The target is the tail-completion protein from unclassified Caudoviricetes.

Target sequence: MSVRISQIVRMLKGVKLNFPVYSDYIPEGVTVPAVAVTNITNGHNRAIEGVKYGGSSMWRVTVVARRTNDVESIVESIEKLDNTKNADFQKIKAWLVTFEPKAPMQKSRRAFVDVQVYE

Starting minibinder sequence: MERRVRAGIRRAARFIRRADFRDPRNSERARRLLLRLADVLAEGGPEGAYAARAMRQELEWKRENGLMDRKGARRVARRFRRARRHVFEEQ

Computed backbone of the complex, before any changes:
Amino acid sequence: MSVRISQIVRMLKGVKLNFPVYSDYIPEGVTVPAVAVTNITNGHNRAIEGVKYGGSSMWRVTVVARRTNDVESIVESIEKLDNTKNADFQKIKAWLVTFEPKAPMQKSRRAFVDVQVYE
Amino acid sequence: MERRVRAGIRRAARFIRRADFRDPRNSERARRLLLRLADVLAEGGPEGAYAARAMRQELEWKRENGLMDRKGARRVARRFRRARRHVFEEQ
């Protein structure tokens, strides 16, 4: 695995996400807003997208905040990575997957953004 | 196909810029314009179909949460611009 989570965290800090970034899931009881990042590309799960770009890695960013406006603002910040590059990646693609429908009695809101990075 | 998507984006952007969103009928009109645009985008192959599905889900989420004001509609329009580039210019 050539892309490390620290590179993804650094990338997210580059778009002014100044709150915690967690691996795989947002732990119970943490203060929101928060994000989690999960590597979801292993070639087999994203074969069409991964094969098209070779050497690429796809990461799902889970966004959690109390207010829908905050979730949307954070998603928009992550989307600014689309069609950019940085010291770690020659190309970055970012797109909204979905805003999760709220379950009854749920206090927080969740959205998913996929980010594909190319070495 | 790309011309139809570009024309649809321009039409939606013009409406979103000019309409009085204090009138809830204009929020619904903007939503319907963007839904028709998703239908056009869906004809752009697998990438277009994926993007269209995401756009339709966002539009429903915004409707359910009262987020189809001018700012919300502009955000969707920007996502359509990104989707157009991805589907047609970056292949």
């Amino acid at each position: 695995m050539s892309v490390r989570i620290s590179q993804i965290v650094r990338m997210l800090k580059g778009v002014k996400l100044n709150f915690p970034v967690y691996s795989d899931y947002i732990p119970e009881g943490v203060t929101v807003p928060a994000v989690a990042v999960t590597n979801i590309t292993n070639g087999h799960n994203r074969a069409i997208e991964g094969v098209k770009y070779g050497g690429s890695s796809m990461w799902r960013v889970t966004v959690v905040a109390r207010r829908t406006n905050d979730v949307e603002s954070i998603v928009e910040s992550i989307e600014k990575l689309d069609n950019t590059k940085n010291a770690d990646f020659q190309k970055i693609k970012a797109w909204l997957v979905t805003f999760e429908p709220k379950a009854p009695m749920q206090k927080s809101r969740r959205a998913f953004v996929d980010v594909q990075v190319y070495e | 196909m790309e011309r139809r998507v570009r024309a649809g984006i321009r039409r939606a952007a013009r409406f979103i810029r000019r309409a009085d969103f204090r009138d809830p009928r204009n929020s619904e009109r903007a939503r319907r314009l963007l839904l028709r645009l998703a239908d056009v985008l869906a004809e752009g192959g697998p990438e277009g179909a994926y993007a269209a599905r995401a756009m339709r889900q966002e539009l429903e989420w915004k409707r359910e949460n009262g987020l189809m004001d001018r700012k919300g509609a502009r955000r969707v329009a920007r996502r359509f611009r990104r989707a157009r580039r991805h589907v047609f210019e970056e292949q």

Every structure and binding outcome here is a computed prediction, with no experimental measurement behind it.

Round 1 makes the binder replacement E90->Q, and predicted affinity is essentially unchanged. The loop residue E90 forms a salt bridge with target K93, whereas the neutral amide only grazes target K91 and K93. That charge pair seems to contribute little, and E90 stays.

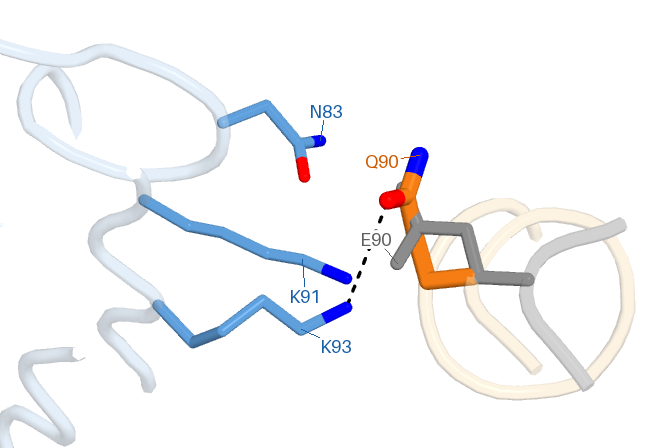
E90->Q beside target N83, K91 and K93, with the old side chain gray, the new one orange and target residues blue. Only one of the repeated predictions is pictured each time, with dashes for its possible hydrogen bonds; the text follows the consensus of the predictions, so the two can differ.

Round 2 tries W61->Y in helix 3, and the binder is predicted to bind far worse. W61 rests against target T68 and F99; with tyrosine, the complex has no reliable arrangement. The smaller, more polar ring probably cannot cover this patch as the indole does. W61 is kept.

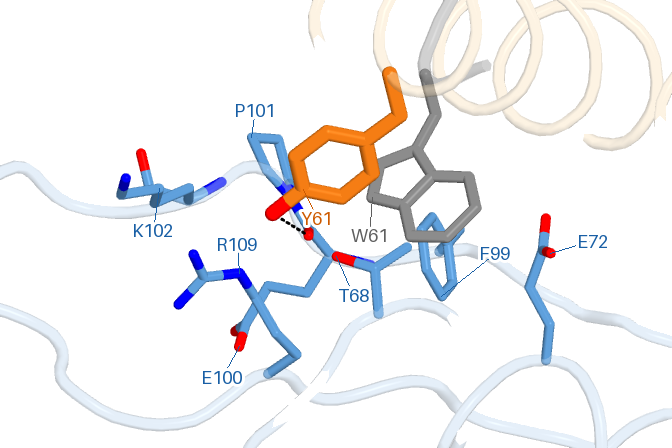
W61->Y with target T68, E72, F99 and nearby residues.

In round 3, Q57->R in helix 3 increases predicted affinity. Q57 hydrogen-bonds to target T98, and arginine keeps that bond while adding another to the backbone of target V97. Its longer reach and extra donors plausibly suit this target strand. This becomes the best design so far.

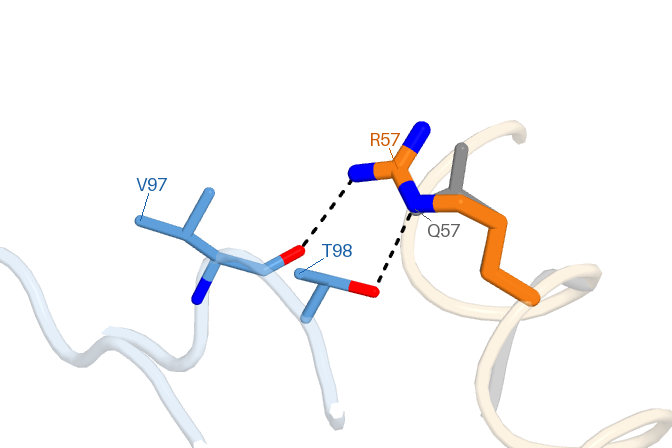
Q57->R beside target V97 and T98.

Round 4, R79->K in helix 4, is far inferior by the score. R79 forms salt bridges with target E72 and E79 and lies against target E79, L96 and F99. The lysine variant cannot be placed with confidence, which suggests that charge alone is no substitute for the broad, flat guanidinium group. R79 stays.

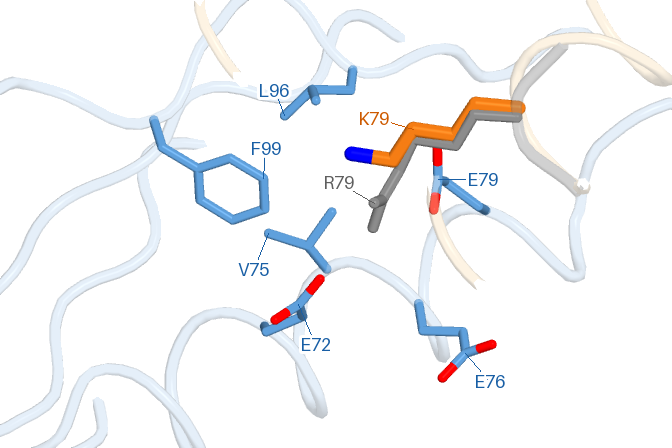
R79->K laid onto the earlier design's pose, near target E72, E79, L96 and F99.

With W61->L in round 5, the design is far less likely to bind, by the model. No dependable pose emerges to show what replaces the tryptophan's packing with target T68 and F99. Since neither leucine nor tyrosine serves, the site appears to need the indole's size and shape, beyond simple hydrophobicity or aromaticity. The replacement is dropped.

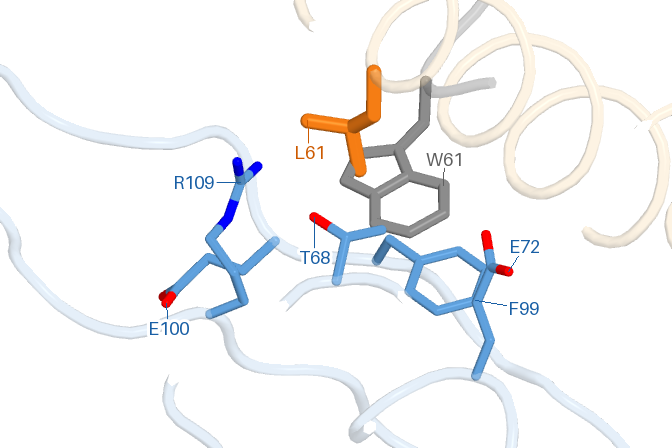
W61->L among target T68, E72, F99, E100 and R109.

Round 6 combines E47->D/R78->A/H86->Y, and predicted affinity decreases sharply. Beforehand, E47 in helix 3 has no stable contact. In helix 4, R78 pairs with target E76, while H86 hydrogen-bonds to target D82 and leans on target K93 and W95. The variant's placement is uncertain. Disturbing these helix 4 contacts is a reasonable explanation, but no single replacement can be blamed, and none is kept.

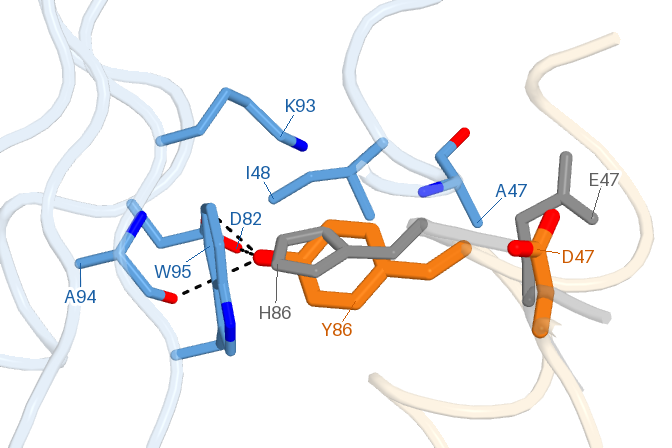
H86->Y and E47->D with target I48, D82, K93 and W95.

Round 7 shortens the loop side chain with E90->D, which is about level by the score. Aspartate preserves the salt bridge to target K93. Together with the glutamine result, this suggests that the position tolerates modest changes in length or charge. The best design so far retains E90.

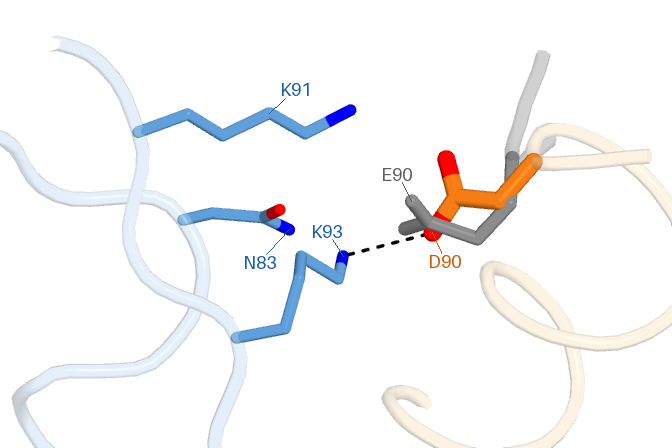
E90->D beside target N83, K91 and K93.

Round 8 reverses a charge in helix 4 with R82->E, and the variant is predicted to bind much worse. R82 lies along target E79 and forms a salt bridge with it. Glutamate would set acid against acid, a likely reason that no convincing complex forms. R82 stays.

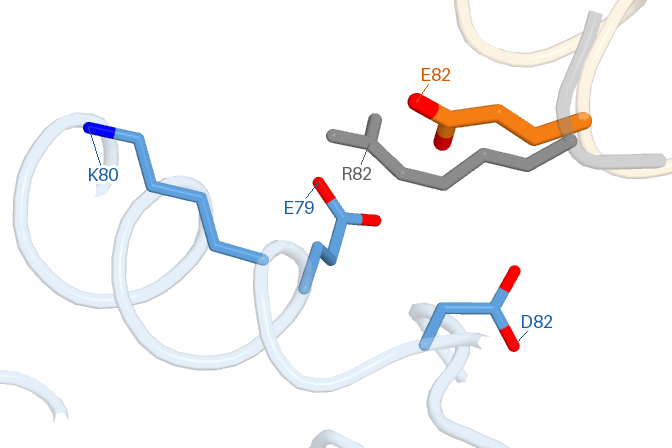
R82->E near target E79, K80 and D82.

Round 9 brings E47->L/A54->K/R57->F into helix 3, and the result is inferior by the score. L47 makes no lasting contact here. Where A54 only brushes target L96 and V97, K54 hydrogen-bonds to the L96 backbone and packs against V97. F57 meets target P101 but gives up the hydrogen bonds to target V97 and T98, and binder E58 loses touch with target L96. The losses may outweigh the gains, though the individual effects cannot be separated. The set is discarded.

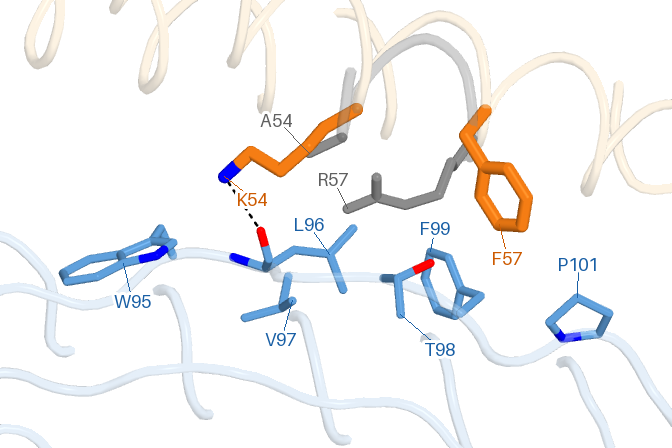
R57->F and A54->K with target L96, V97, T98 and P101.

In round 10, N65->D/R75->L/R79->V makes binding far less likely, by the model. N65 in helix 3 only skims target T68, but in helix 4, R75 forms salt bridges with target E72 and E76, and R79 with target E72 and E79. The variant has no trustworthy pose. Removing arginines and adding an acid probably suits this acidic target helix poorly, and nothing is carried forward.

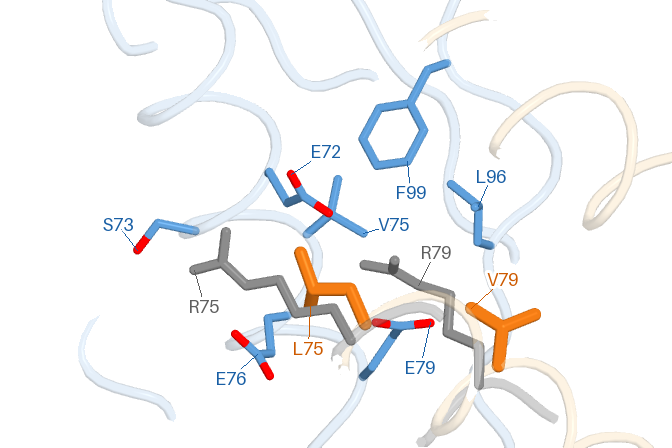
R79->V and R75->L laid onto the earlier design's pose, near target E72, E76 and E79.

Round 11 tests R75->T alone, with a large decrease in predicted affinity. R75 both packs and pairs with target E72 and E76, and without it the binder's position is unresolved. A short, neutral threonine presumably lacks the reach and charge to engage those glutamates. R75 is kept.

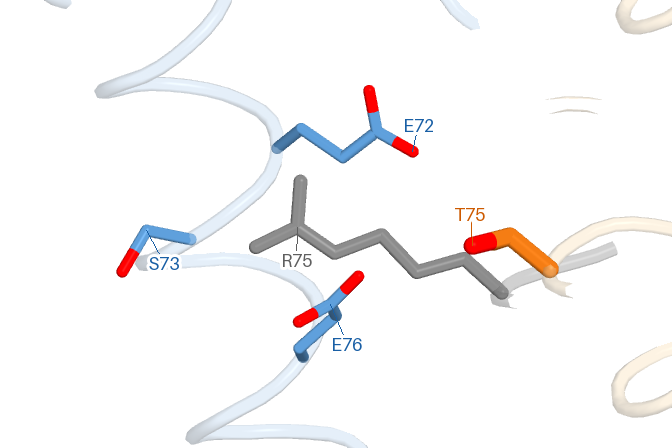
R75->T beside target E72, S73 and E76.

After R63->M in round 12, the binder is predicted to bind far worse. Neither side chain at this helix 3 position steadily touches the target. Even so, binder R57 loses its hydrogen bonds to target V97 and T98, and binder R82 its packing with target E79. The effect looks indirect, and the contacts do not reveal its cause. R63 stays.

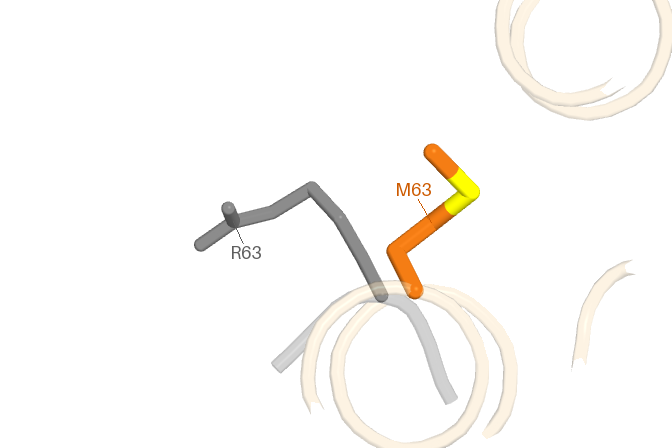
R63->M, with no target residue close enough to be drawn.

Round 13 takes E47->L on its own, and it is superior by the score. The glutamate has no regular partner on the target, while leucine settles against target W95. A nonpolar side chain on an indole plausibly extends the buried surface. This also suggests that the decline in round 9 comes from the other replacements or from the combination. L47 joins R57 in the best design so far.

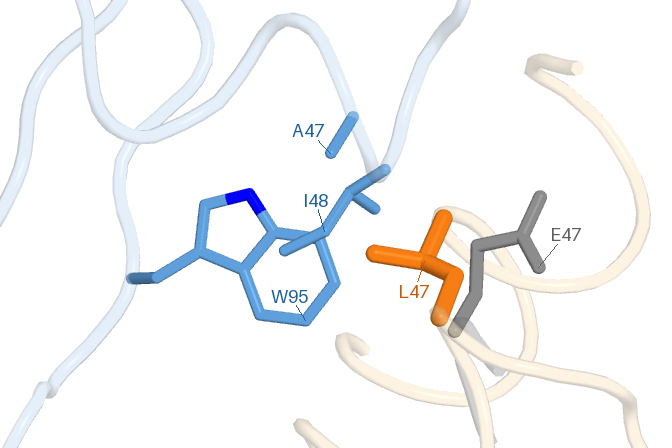
E47->L beside target A47, I48 and W95.

Round 14 introduces K62->Y in helix 3, and predicted affinity decreases greatly. K62 forms a salt bridge with target E72, and the tyrosine variant finds no well-defined binding mode. In this background the positive charge may matter because binder E58 also sits near target E72, where lysine could offset the repulsion. The replacement is not kept.

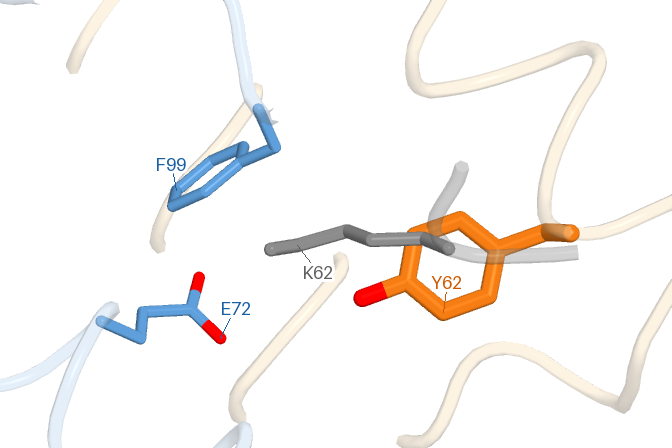
K62->Y laid onto the earlier design's pose, beside target E72 and F99.

With E58->N in round 15, the binder is more likely to bind, by the model. E58, in helix 3, touches target L96 and F99 but holds a negative charge close to target E72. Asparagine keeps the F99 contact without that repulsion, the probable source of the gain. Elsewhere, binder Y50, A51 and W61 gain packing with target L96, W95 and E72, respectively. Binder R79 leaves target L96, and binder R57 loses its hydrogen bonds to target V97 and T98, so these seem dispensable here. N58 is carried forward.

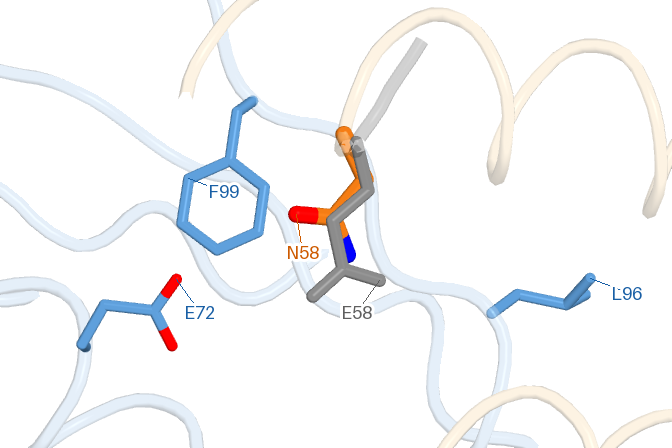
E58->N with target E72, L96 and F99.

Round 16, H86->F in helix 4, is much inferior by the score. Histidine hydrogen-bonds to target D82 and nestles against target D82, K93 and W95. Phenylalanine touches target I48 and W95 but cannot make that bond. Other contacts rearrange: binder R75 gains a hydrogen bond to target S73, for example, while binder L47 comes off target W95 and binder Y50 moves from target L96 to W95. A small polar ring appears to fit this partly charged site better, and H86 stays.

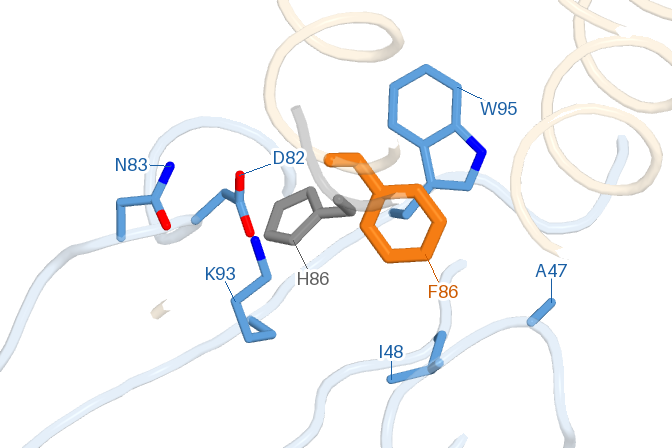
H86->F among target I48, D82, K93 and W95.

Round 17 makes A77->V in helix 4, and the design is predicted to bind far worse. Neither residue has a persistent target contact, and the only loss is the packing of binder H86 with target D82, which hardly explains so large a drop. The bulkier, beta-branched valine may strain the binder's own helix or fold. A77 is retained.

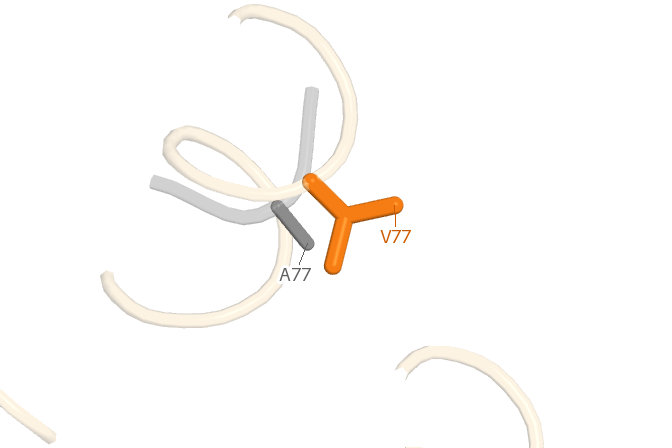
A77->V, with no target residue near enough to be shown.

Round 18 combines R53->E/K62->Y/A83->V, and predicted affinity increases. Position 53 in helix 3 has no steady contact before or after. Y62 exchanges the salt bridge with target E72 for a hydrogen bond, and its ring lies against target E72 and F99. In helix 4, A83 packs with target W95, whereas V83 only grazes target W95 and L96. Binder Y50 gains a hydrogen bond to target R60, binder N58 gains one to the target V97 backbone, and binder A54 closes onto target L96. Lost are the packing of binder A51 and R75 with target W95 and E72, respectively, and the salt bridge from binder R78 to target E76.

The tyrosine that fares badly in round 14 may be acceptable now because N58 leaves no acid for lysine to offset, although the accompanying replacements could also be responsible. None earns the credit alone, and all three are carried forward.

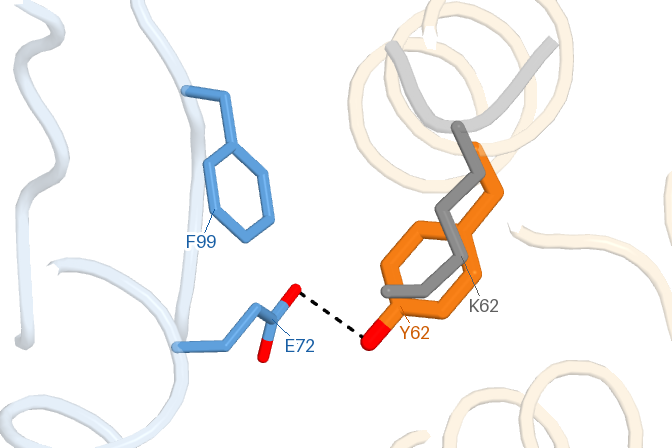
K62->Y beside target E72 and F99.

In round 19, L47->V leaves the design far less likely to bind, by the model. L47 sits against target I48 and W95, while the shorter valine holds neither. The binder shifts, and although its R75 regains target E72, its Y50 loses target H44, I48 and R60. Leucine's reach seems to anchor this end of helix 3, so L47 stays.

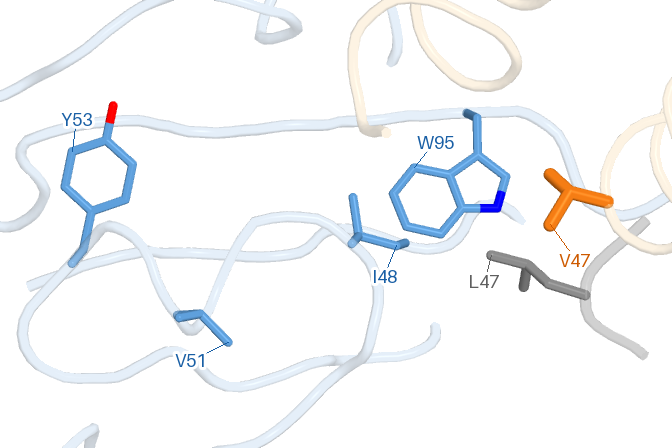
L47->V with target I48, V51, Y53 and W95.

The best design overall comes from round 18. It carries E47->L/R53->E/Q57->R/E58->N/K62->Y/A83->V and is predicted to bind far better than the start.

Final sequence: MERRVRAGIRRAARFIRRADFRDPRNSERARRLLLRLADVLAEGGPLGAYAAEAMRRNLEWYRENGLMDRKGARRVARRFRRVRRHVFEEQ

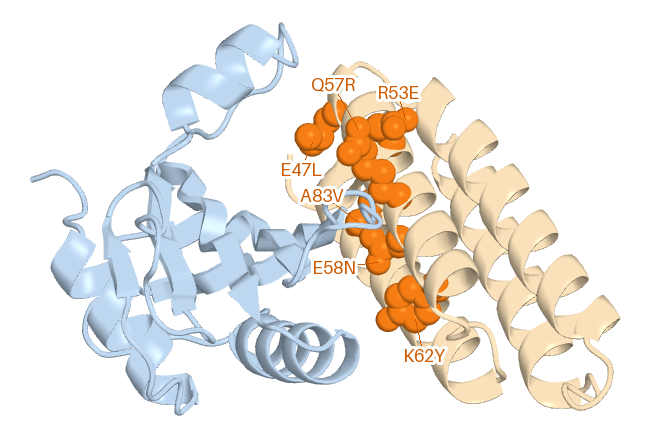
The whole final complex, with the target pale blue, the binder pale orange and side chains that differ from the start as orange spheres.

For this target, the predictions favor a binder with nonpolar and neutral polar contacts along helix 3. Position 47 suits leucine, long enough to reach target I48 and W95, and position 61 calls for tryptophan against target T68 and F99. Position 58 does better as a neutral amide than as an acid near target E72. Binder Y62 fits against target E72 and F99, but is supported only alongside N58, E53 and V83. Binder Y50, never varied, packs with target H44, I48 and L96 and hydrogen-bonds to target R60 and D114. Arginine at 57 helps when introduced, though its hydrogen bonds do not persist.

Along helix 4, the predictions favor arginines at 75, 79 and 82, facing the acidic run of target E72, E76, E79 and D82. They also favor histidine at 86, which in the final complex rests on target W95 and hydrogen-bonds to target Q116. Loop position 90 accepts glutamate, aspartate or glutamine. The predictions argue against placing acids opposite the target's acidic helix, substituting lysine at binder position 79 or phenylalanine at 86, and shrinking binder L47 or W61. They also advise care with binder R63 and A77, where the replacements tried are costly even though neither position steadily touches the target.